# Nanobody substitutions against a Rubrobacteraceae response regulator

The binder covered a largely helical patch of a Rubrobacteraceae response regulator transcription factor, together with loops near both ends of the target chain, which may represent just one domain of the protein.

Target: MSRGVLSARELEILLLAARGLSNRKIGEKLHLAEATVRRHLANTYSKMDVSSRAEATRMALQEDWITVSDVTEER

Starting nanobody (VHH): EVQLQASGGGLVQAGGSLRLSCAASRSLDDLRIVGWYRQAPGKQRELVASIFRGGPTQYPDSVKGRFAISRDNAENTVYLQMNSLKPEDTAVYYCNTLARDLREFWGQGTQVTVSS

A model of the two together, with the target as the first chain:
């Protein structure tokens, strides 16, 4: 399966998820409903051909879309 | 605050080429991703190229092989080289970015018109 193209918004949500924020907290930070965040993440995982937050985080690091410091920066 | 200025649009015949520029007010090392989007009248805005700070690039199938995104850190500028242009590529093109602090910024659009 070919991978999709990640938008700035999708990367933003993915990074917050990689830092460990819950979907609710991501929604609070971005002024989005929790369900909207969940949908964005599901679509992003599909584009990446992964099935979990841990897999998505690992792949994003391996592909140099994010760095270790990006993941550890805000707790 | 990041200011982005897109330029380089114009009128071109089908089969031709254009290079768009997106000049940033900050170092490109402060920008996690820069993307080029386009919007034709009556259509949704669509992402046509992106480049991550680390260098990886992505393209949808509709432009893959014809468009190439690149950057020049010394000039704080991201380029979109568009080759083999088709009338279907006619749109207003915008650049945007996600900055290091996770704020999203958009540039103004530049019109690309491809005539047959």
């Amino acid at each position: 399966m070919s991978r999709g193209v990640l938008s700035a918004r999708e990367l933003e949500i993915l990074l917050l998820a990689a830092r460990g924020l819950s979907n609710r907290k991501i929604g609070e930070k971005l002024h989005l409903a929790e369900a909207t965040v969940r949908r964005h993440l599901a679509n992003t995982y599909s584009k990446m051909d992964v099935s979990s937050r841990a897999e998505a985080t690992r792949m994003a690091l391996q592909e140099d879309w994010i760095t270790v410091s990006d993941v550890t920066e805000e707790r | 605050e990041v200011q982005l200025q897109a330029s380089g649009g114009g009128l071109v015949q089908a089969g031709g080429s254009l290079r768009l520029s997106c000049a940033a007010s900050r170092s490109l090392d402060d920008l996690r991703i820069v993307g080029w989007y386009r919007q034709a009248p009556g259509k949704q805005r669509e992402l046509v190229a992106s480049i991550f700070r680390g260098g990886p690039t992505q393209y949808p199938d509709s432009v893959k092989g014809r468009f190439a995104i690149s950057r020049d850190n010394a000039e704080n500028t991201v380029y979109l080289q568009m080759n083999s242009l088709k009338p279907e590529d006619t749109a207003v093109y915008y650049c945007n970015t996600l900055a290091r602090d996770l704020r999203e910024f958009w540039g103004q659009g530049t019109q690309v018109t491809v005539s047959s």

Numbering runs sequentially along each chain and follows no antibody scheme. All structures and binding effects were computed rather than measured. Each step made substitutions in the template, meaning the best nanobody so far, and was compared with it.

## Step 1: T97L

T97L in CDR3 gave a large predicted loss. The threonine had only grazed target A8, and the variant could not be placed reliably. So little contact does not explain the result, though leucine may have disturbed the base of the loop.

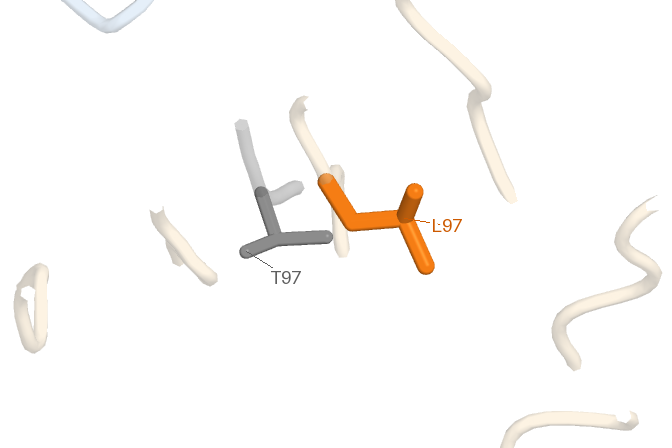
T97L, with no target residue near enough to draw; close-ups show old side chains in gray, new ones in orange and target residues in blue. Throughout, dashed lines are the polar contacts of just the one model drawn; the description keeps to bonds found in a majority of the models.

## Step 2: N96D

N96D, at the start of CDR3, was predicted to be neutral, and the template stayed. The similarly shaped aspartate brushed target A8 just as asparagine had, although binder Y37 lost its hydrogen bond to that residue's backbone.

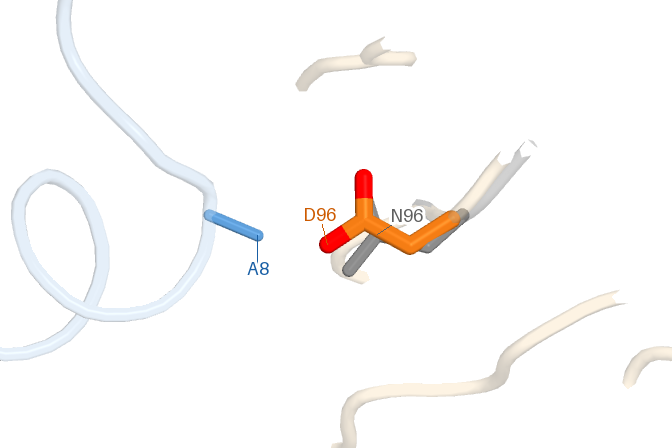
N96D beside target A8.

## Step 3: I33P, Y59L and N96D

Combining I33P (CDR1), Y59L (CDR2) and N96D (CDR3) made the modelled interaction much weaker, with no dependable pose. I33 had packed against target A8 and L11, while Y59 had only skimmed target V5. Since N96D alone changed little, suspicion fell on the others, especially proline, which could distort the backbone.

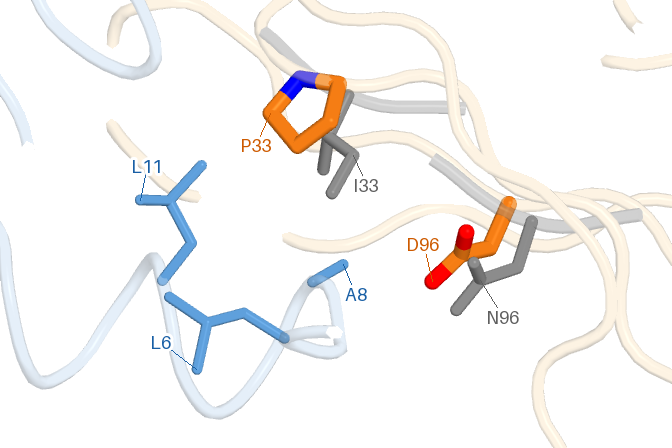
I33P and N96D with target L6, A8 and L11.

## Step 4: F52V

The CDR2 variant F52V was predicted to bind worse. Phenylalanine had rested on a hydrophobic patch formed by target L6, L11 and W65. Valine is probably too short to span it, though the variant's position was too uncertain to tell.

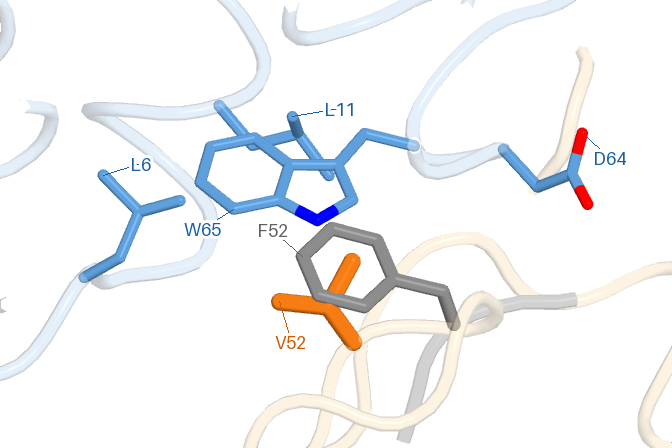
F52V with target L6, L11, D64 and W65.

## Step 5: S50T, P56R and L98I

S50T and P56R in CDR2, with L98I in CDR3, were predicted to diminish binding. S50 had lightly touched target V5 and L6, P56 had lain against target D64 and W65, and L98 against target L11 and E12. No clear pose emerged, and no single substitution could be blamed.

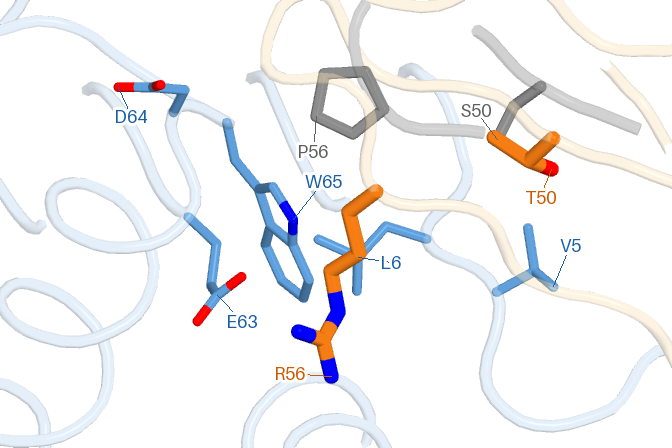
P56R and S50T with target V5, L6, E63, D64 and W65.

## Step 6: R53P

R53P in CDR2 was predicted to be deleterious, and its placement was unresolved. Arginine had formed a salt bridge with target D70. Proline cannot supply that charge and also restricts the backbone, so either effect may have contributed.

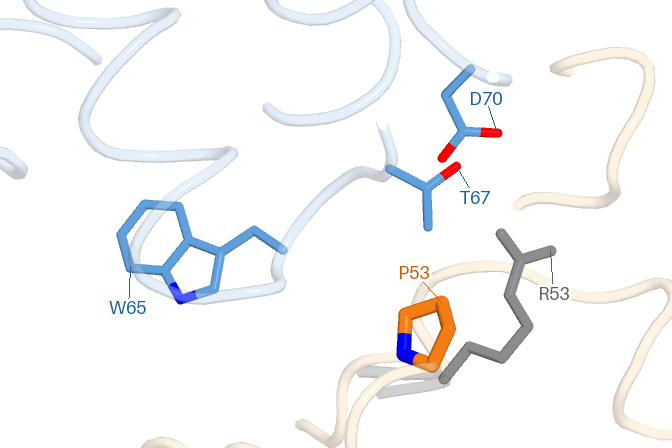
R53P with target W65, T67 and D70.

## Step 7: R53S, Q58Y and T97V

A large predicted loss followed R53S and Q58Y in CDR2 plus T97V in CDR3. Serine removed the charge that paired with target D70. Tyrosine replaced a glutamine that had packed on target V5 and hydrogen-bonded to the backbone of target L6. Without a trustworthy pose or isolated variants, their effects could not be separated from that of T97V.

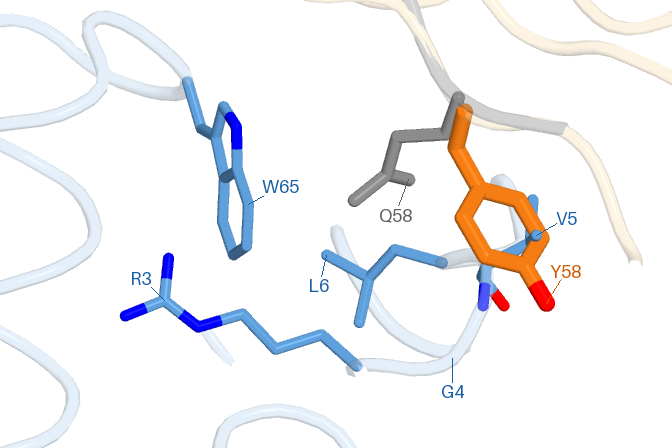
Q58Y, laid onto the earlier design's pose, with target R3, G4, V5, L6 and W65.

## Step 8: R32Y

With R32Y in CDR1, the modelled interaction got stronger, and this variant became the template. Arginine had formed salt bridges with target D70 and E73, but sat close to the similarly charged target R19. Tyrosine kept the packing on target L15, leaned on D70 and hydrogen-bonded to R19.

Replacing repulsion with a hydrogen bond apparently outweighed the lost salt bridges. The predicted gain came even though binder L47 drew away from target S7, and binder F52 from target L6.

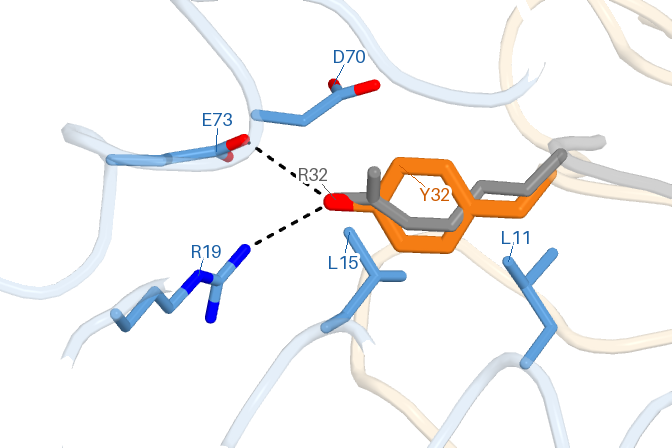
R32Y with target L11, L15, R19, D70 and E73.

## Step 9: D29S, Y59I and D101M

Together, D29S (CDR1), Y59I (CDR2) and D101M (CDR3) were predicted to boost binding, and all were carried forward. Positions 29 and 101 had no persistent target contact before or after, and position 59 still only grazed target V5. Nearby, binder Q58 picked up packing on target L6, and binder P60 on V5. The effect may have been indirect, and no one substitution could be credited.

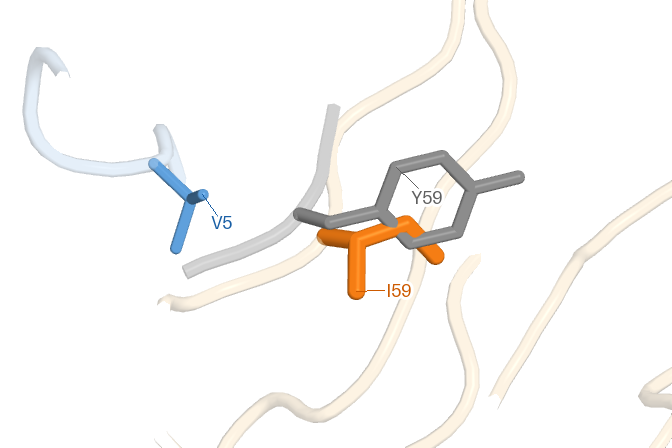
Y59I beside target V5.

## Step 10: Q58K

Q58K in CDR2 was predicted to bind far worse, leaving no reliable pose. Glutamine had fitted against target V5 and L6 while hydrogen-bonding to the L6 backbone. Lysine's longer, charged side chain probably could not reproduce that arrangement.

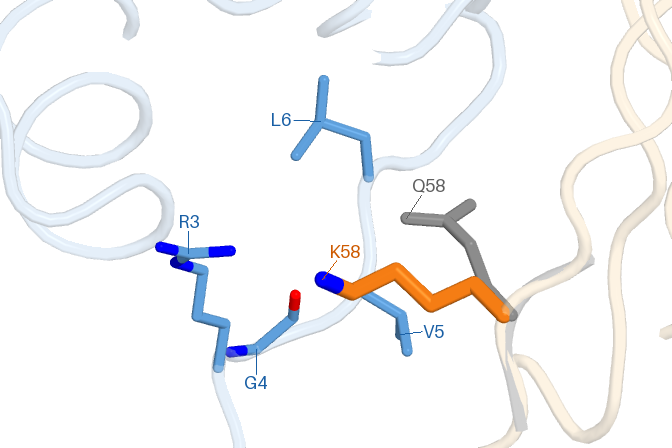
Q58K, laid onto the earlier design's pose, with target R3, G4, V5 and L6.

## Step 11: Q58I

Q58I also produced a large predicted loss and an uncertain placement. Isoleucine might seem suited to target V5 and L6, but its side chain cannot hydrogen-bond. Taken with lysine, this suggested that the site needed glutamine's particular shape and amide group.

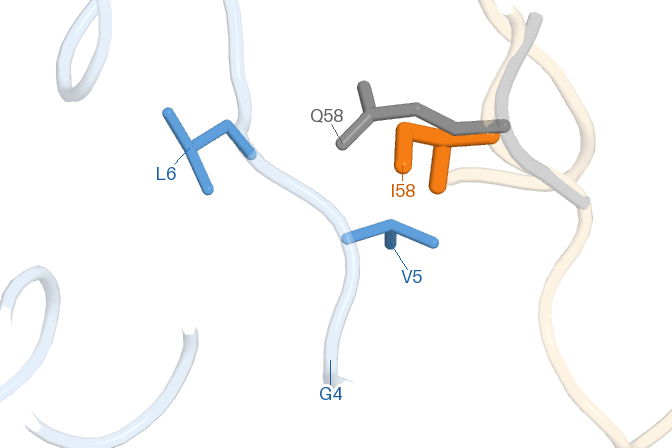
Q58I, laid onto the earlier design's pose, with target G4, V5 and L6.

## Step 12: L98Y

L98Y in CDR3 made the modelled interaction much weaker. Tyrosine kept leucine's contacts with target L11 and E12 and also reached target A8 and L15, while binder F52 regained target L6. However, binder Q58, L102 and E104 lost their packing on target L6, L16 and A8, respectively. The larger ring seemed to make room at the expense of the surrounding fit.

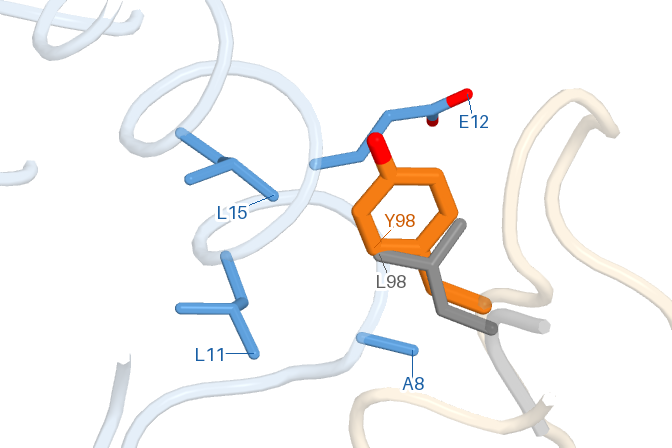
L98Y with target A8, L11, E12 and L15.

## Step 13: L102I

Predicted binding diminished with L102I in CDR3. Leucine had packed on target L16, and isoleucine touched target E12 and L15 as well. The contacts did not explain the decline, although branching nearer the backbone may have suited the loop less.

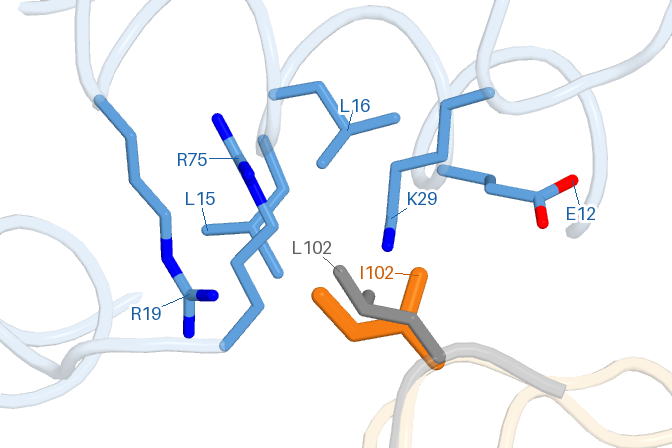
L102I with target E12, L15, L16, R19, K29 and R75.

## Step 14: N96S

N96S in CDR3 was predicted to be strongly deleterious. Only a glancing contact with target A8 disappeared, too little to account for the result. Because aspartate had been tolerated on an earlier template, a side chain shaped like asparagine may help support the nanobody's own structure here.

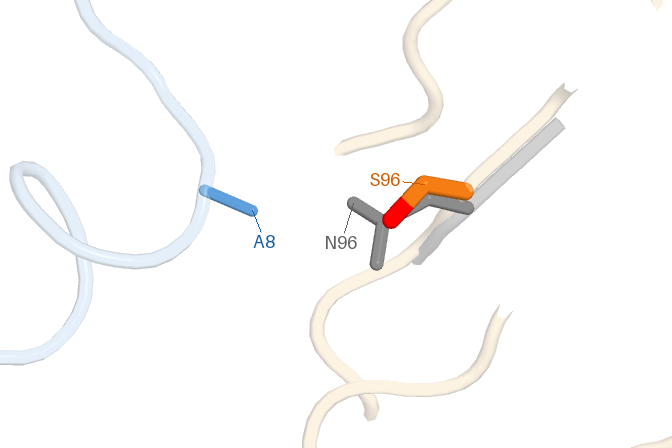
N96S beside target A8.

## Step 15: Y32F, F52H and L102H

The variant carrying Y32F (CDR1), F52H (CDR2) and L102H (CDR3) was predicted to bind much worse and could not be positioned with confidence. Phenylalanine lacked the hydroxyl for bonding to target R19. The histidines brought polar rings to where hydrophobic side chains had met target L11, W65 and L16. Any of these changes could have contributed.

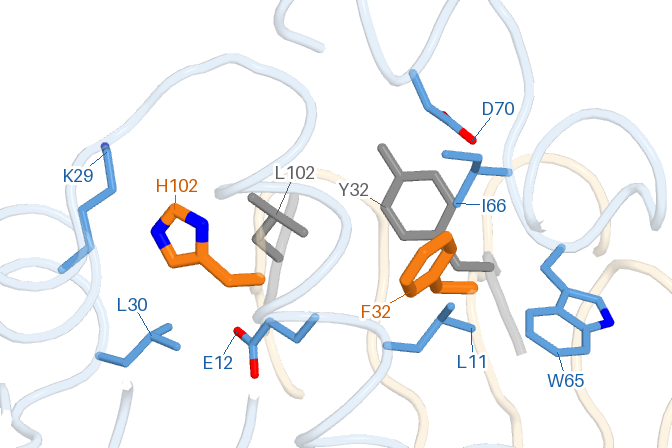
Y32F and L102H with target L11, E12, K29, L30, W65, I66 and D70.

## Step 16: G54Q

G54Q in CDR2 brought a predicted gain and entered the template. Glycine had hardly reached target D64, whereas glutamine packed on both D64 and target T67, plausibly covering polar surface that had been left open. Binder Y37 also settled against target S7, while binder P56 lost contact with target W65.

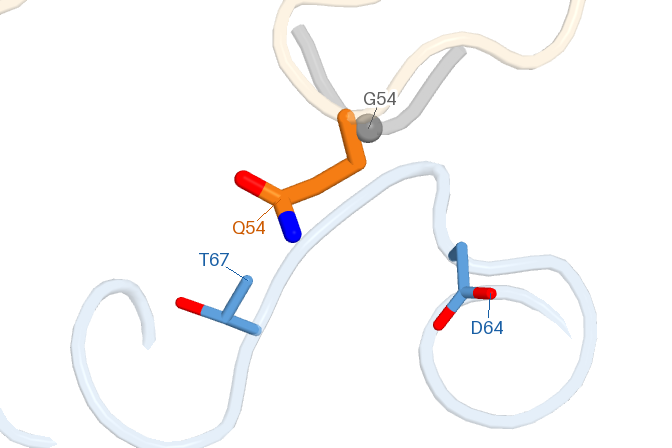
G54Q with target D64 and T67.

## Step 17: Y32D

Y32D in CDR1 was predicted to diminish binding. Aspartate formed a salt bridge with target R75, but gave up tyrosine's packing and its bond to target R19, and placed a negative charge near target D70.

Binder R100 gained a salt bridge to D70, Q54 a hydrogen bond to the target D64 backbone, and L98 contact with target A8. Meanwhile, binder Y37 and Q58 stopped packing on target S7 and L6. Like arginine before it, aspartate met a like charge, suggesting that this mixed-charge site suited a neutral residue.

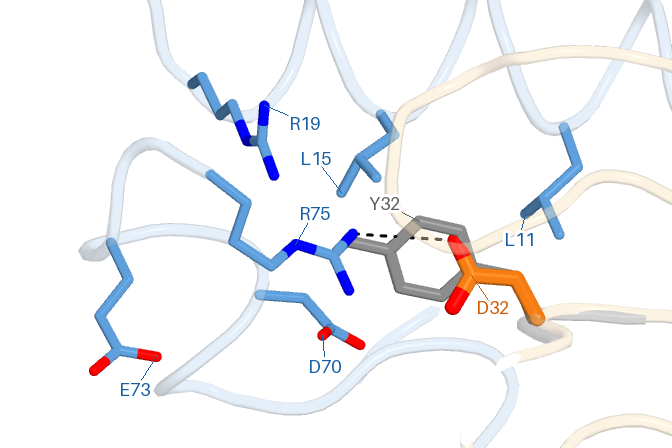
Y32D with target L11, L15, R19, D70, E73 and R75.

## The resulting design

The best design came from step 16 and carried D29S, R32Y, G54Q, Y59I and D101M. It was predicted to bind far better than the starting nanobody, with a confidently modelled interface.

Final nanobody: EVQLQASGGGLVQAGGSLRLSCAASRSLSDLYIVGWYRQAPGKQRELVASIFRQGPTQIPDSVKGRFAISRDNAENTVYLQMNSLKPEDTAVYYCNTLARMLREFWGQGTQVTVSS

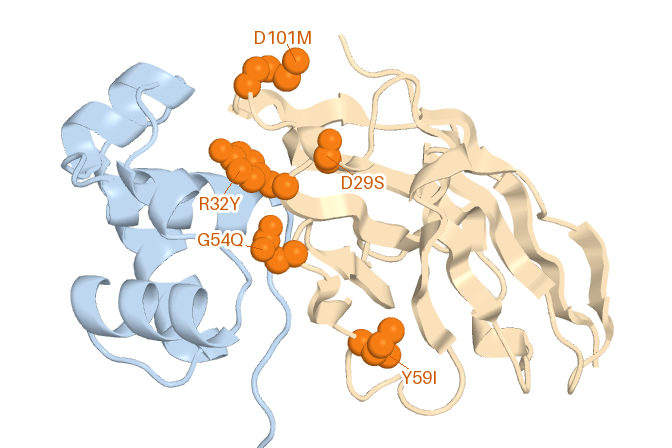
The final complex, with the target in pale blue, the binder in pale orange and side chains that differ from the start as orange spheres.

## What the target wants from a binder

The predictions favored a hydrophobic center, with binder I33, F52 and L98 gathered around target L11. Position 52 did better with a large aromatic ring than with valine, and position 98 with leucine than with bulkier tyrosine.

Around that center, they favored specific polar partners: neutral Y32 between target R19 and D70, positive R53 opposite D70, Q54 against target D64 and T67, and Q58 bonding to the target L6 backbone. Framework residues Y37, L47, P60 and D61 completed the modelled interface along the target's N-terminal stretch.

The predictions argued against a charge at binder position 32, proline at 53, and lysine or isoleucine at 58. They also favored keeping N96, T97 and L102 in CDR3, where even modest changes could be costly for reasons the contacts did not reveal.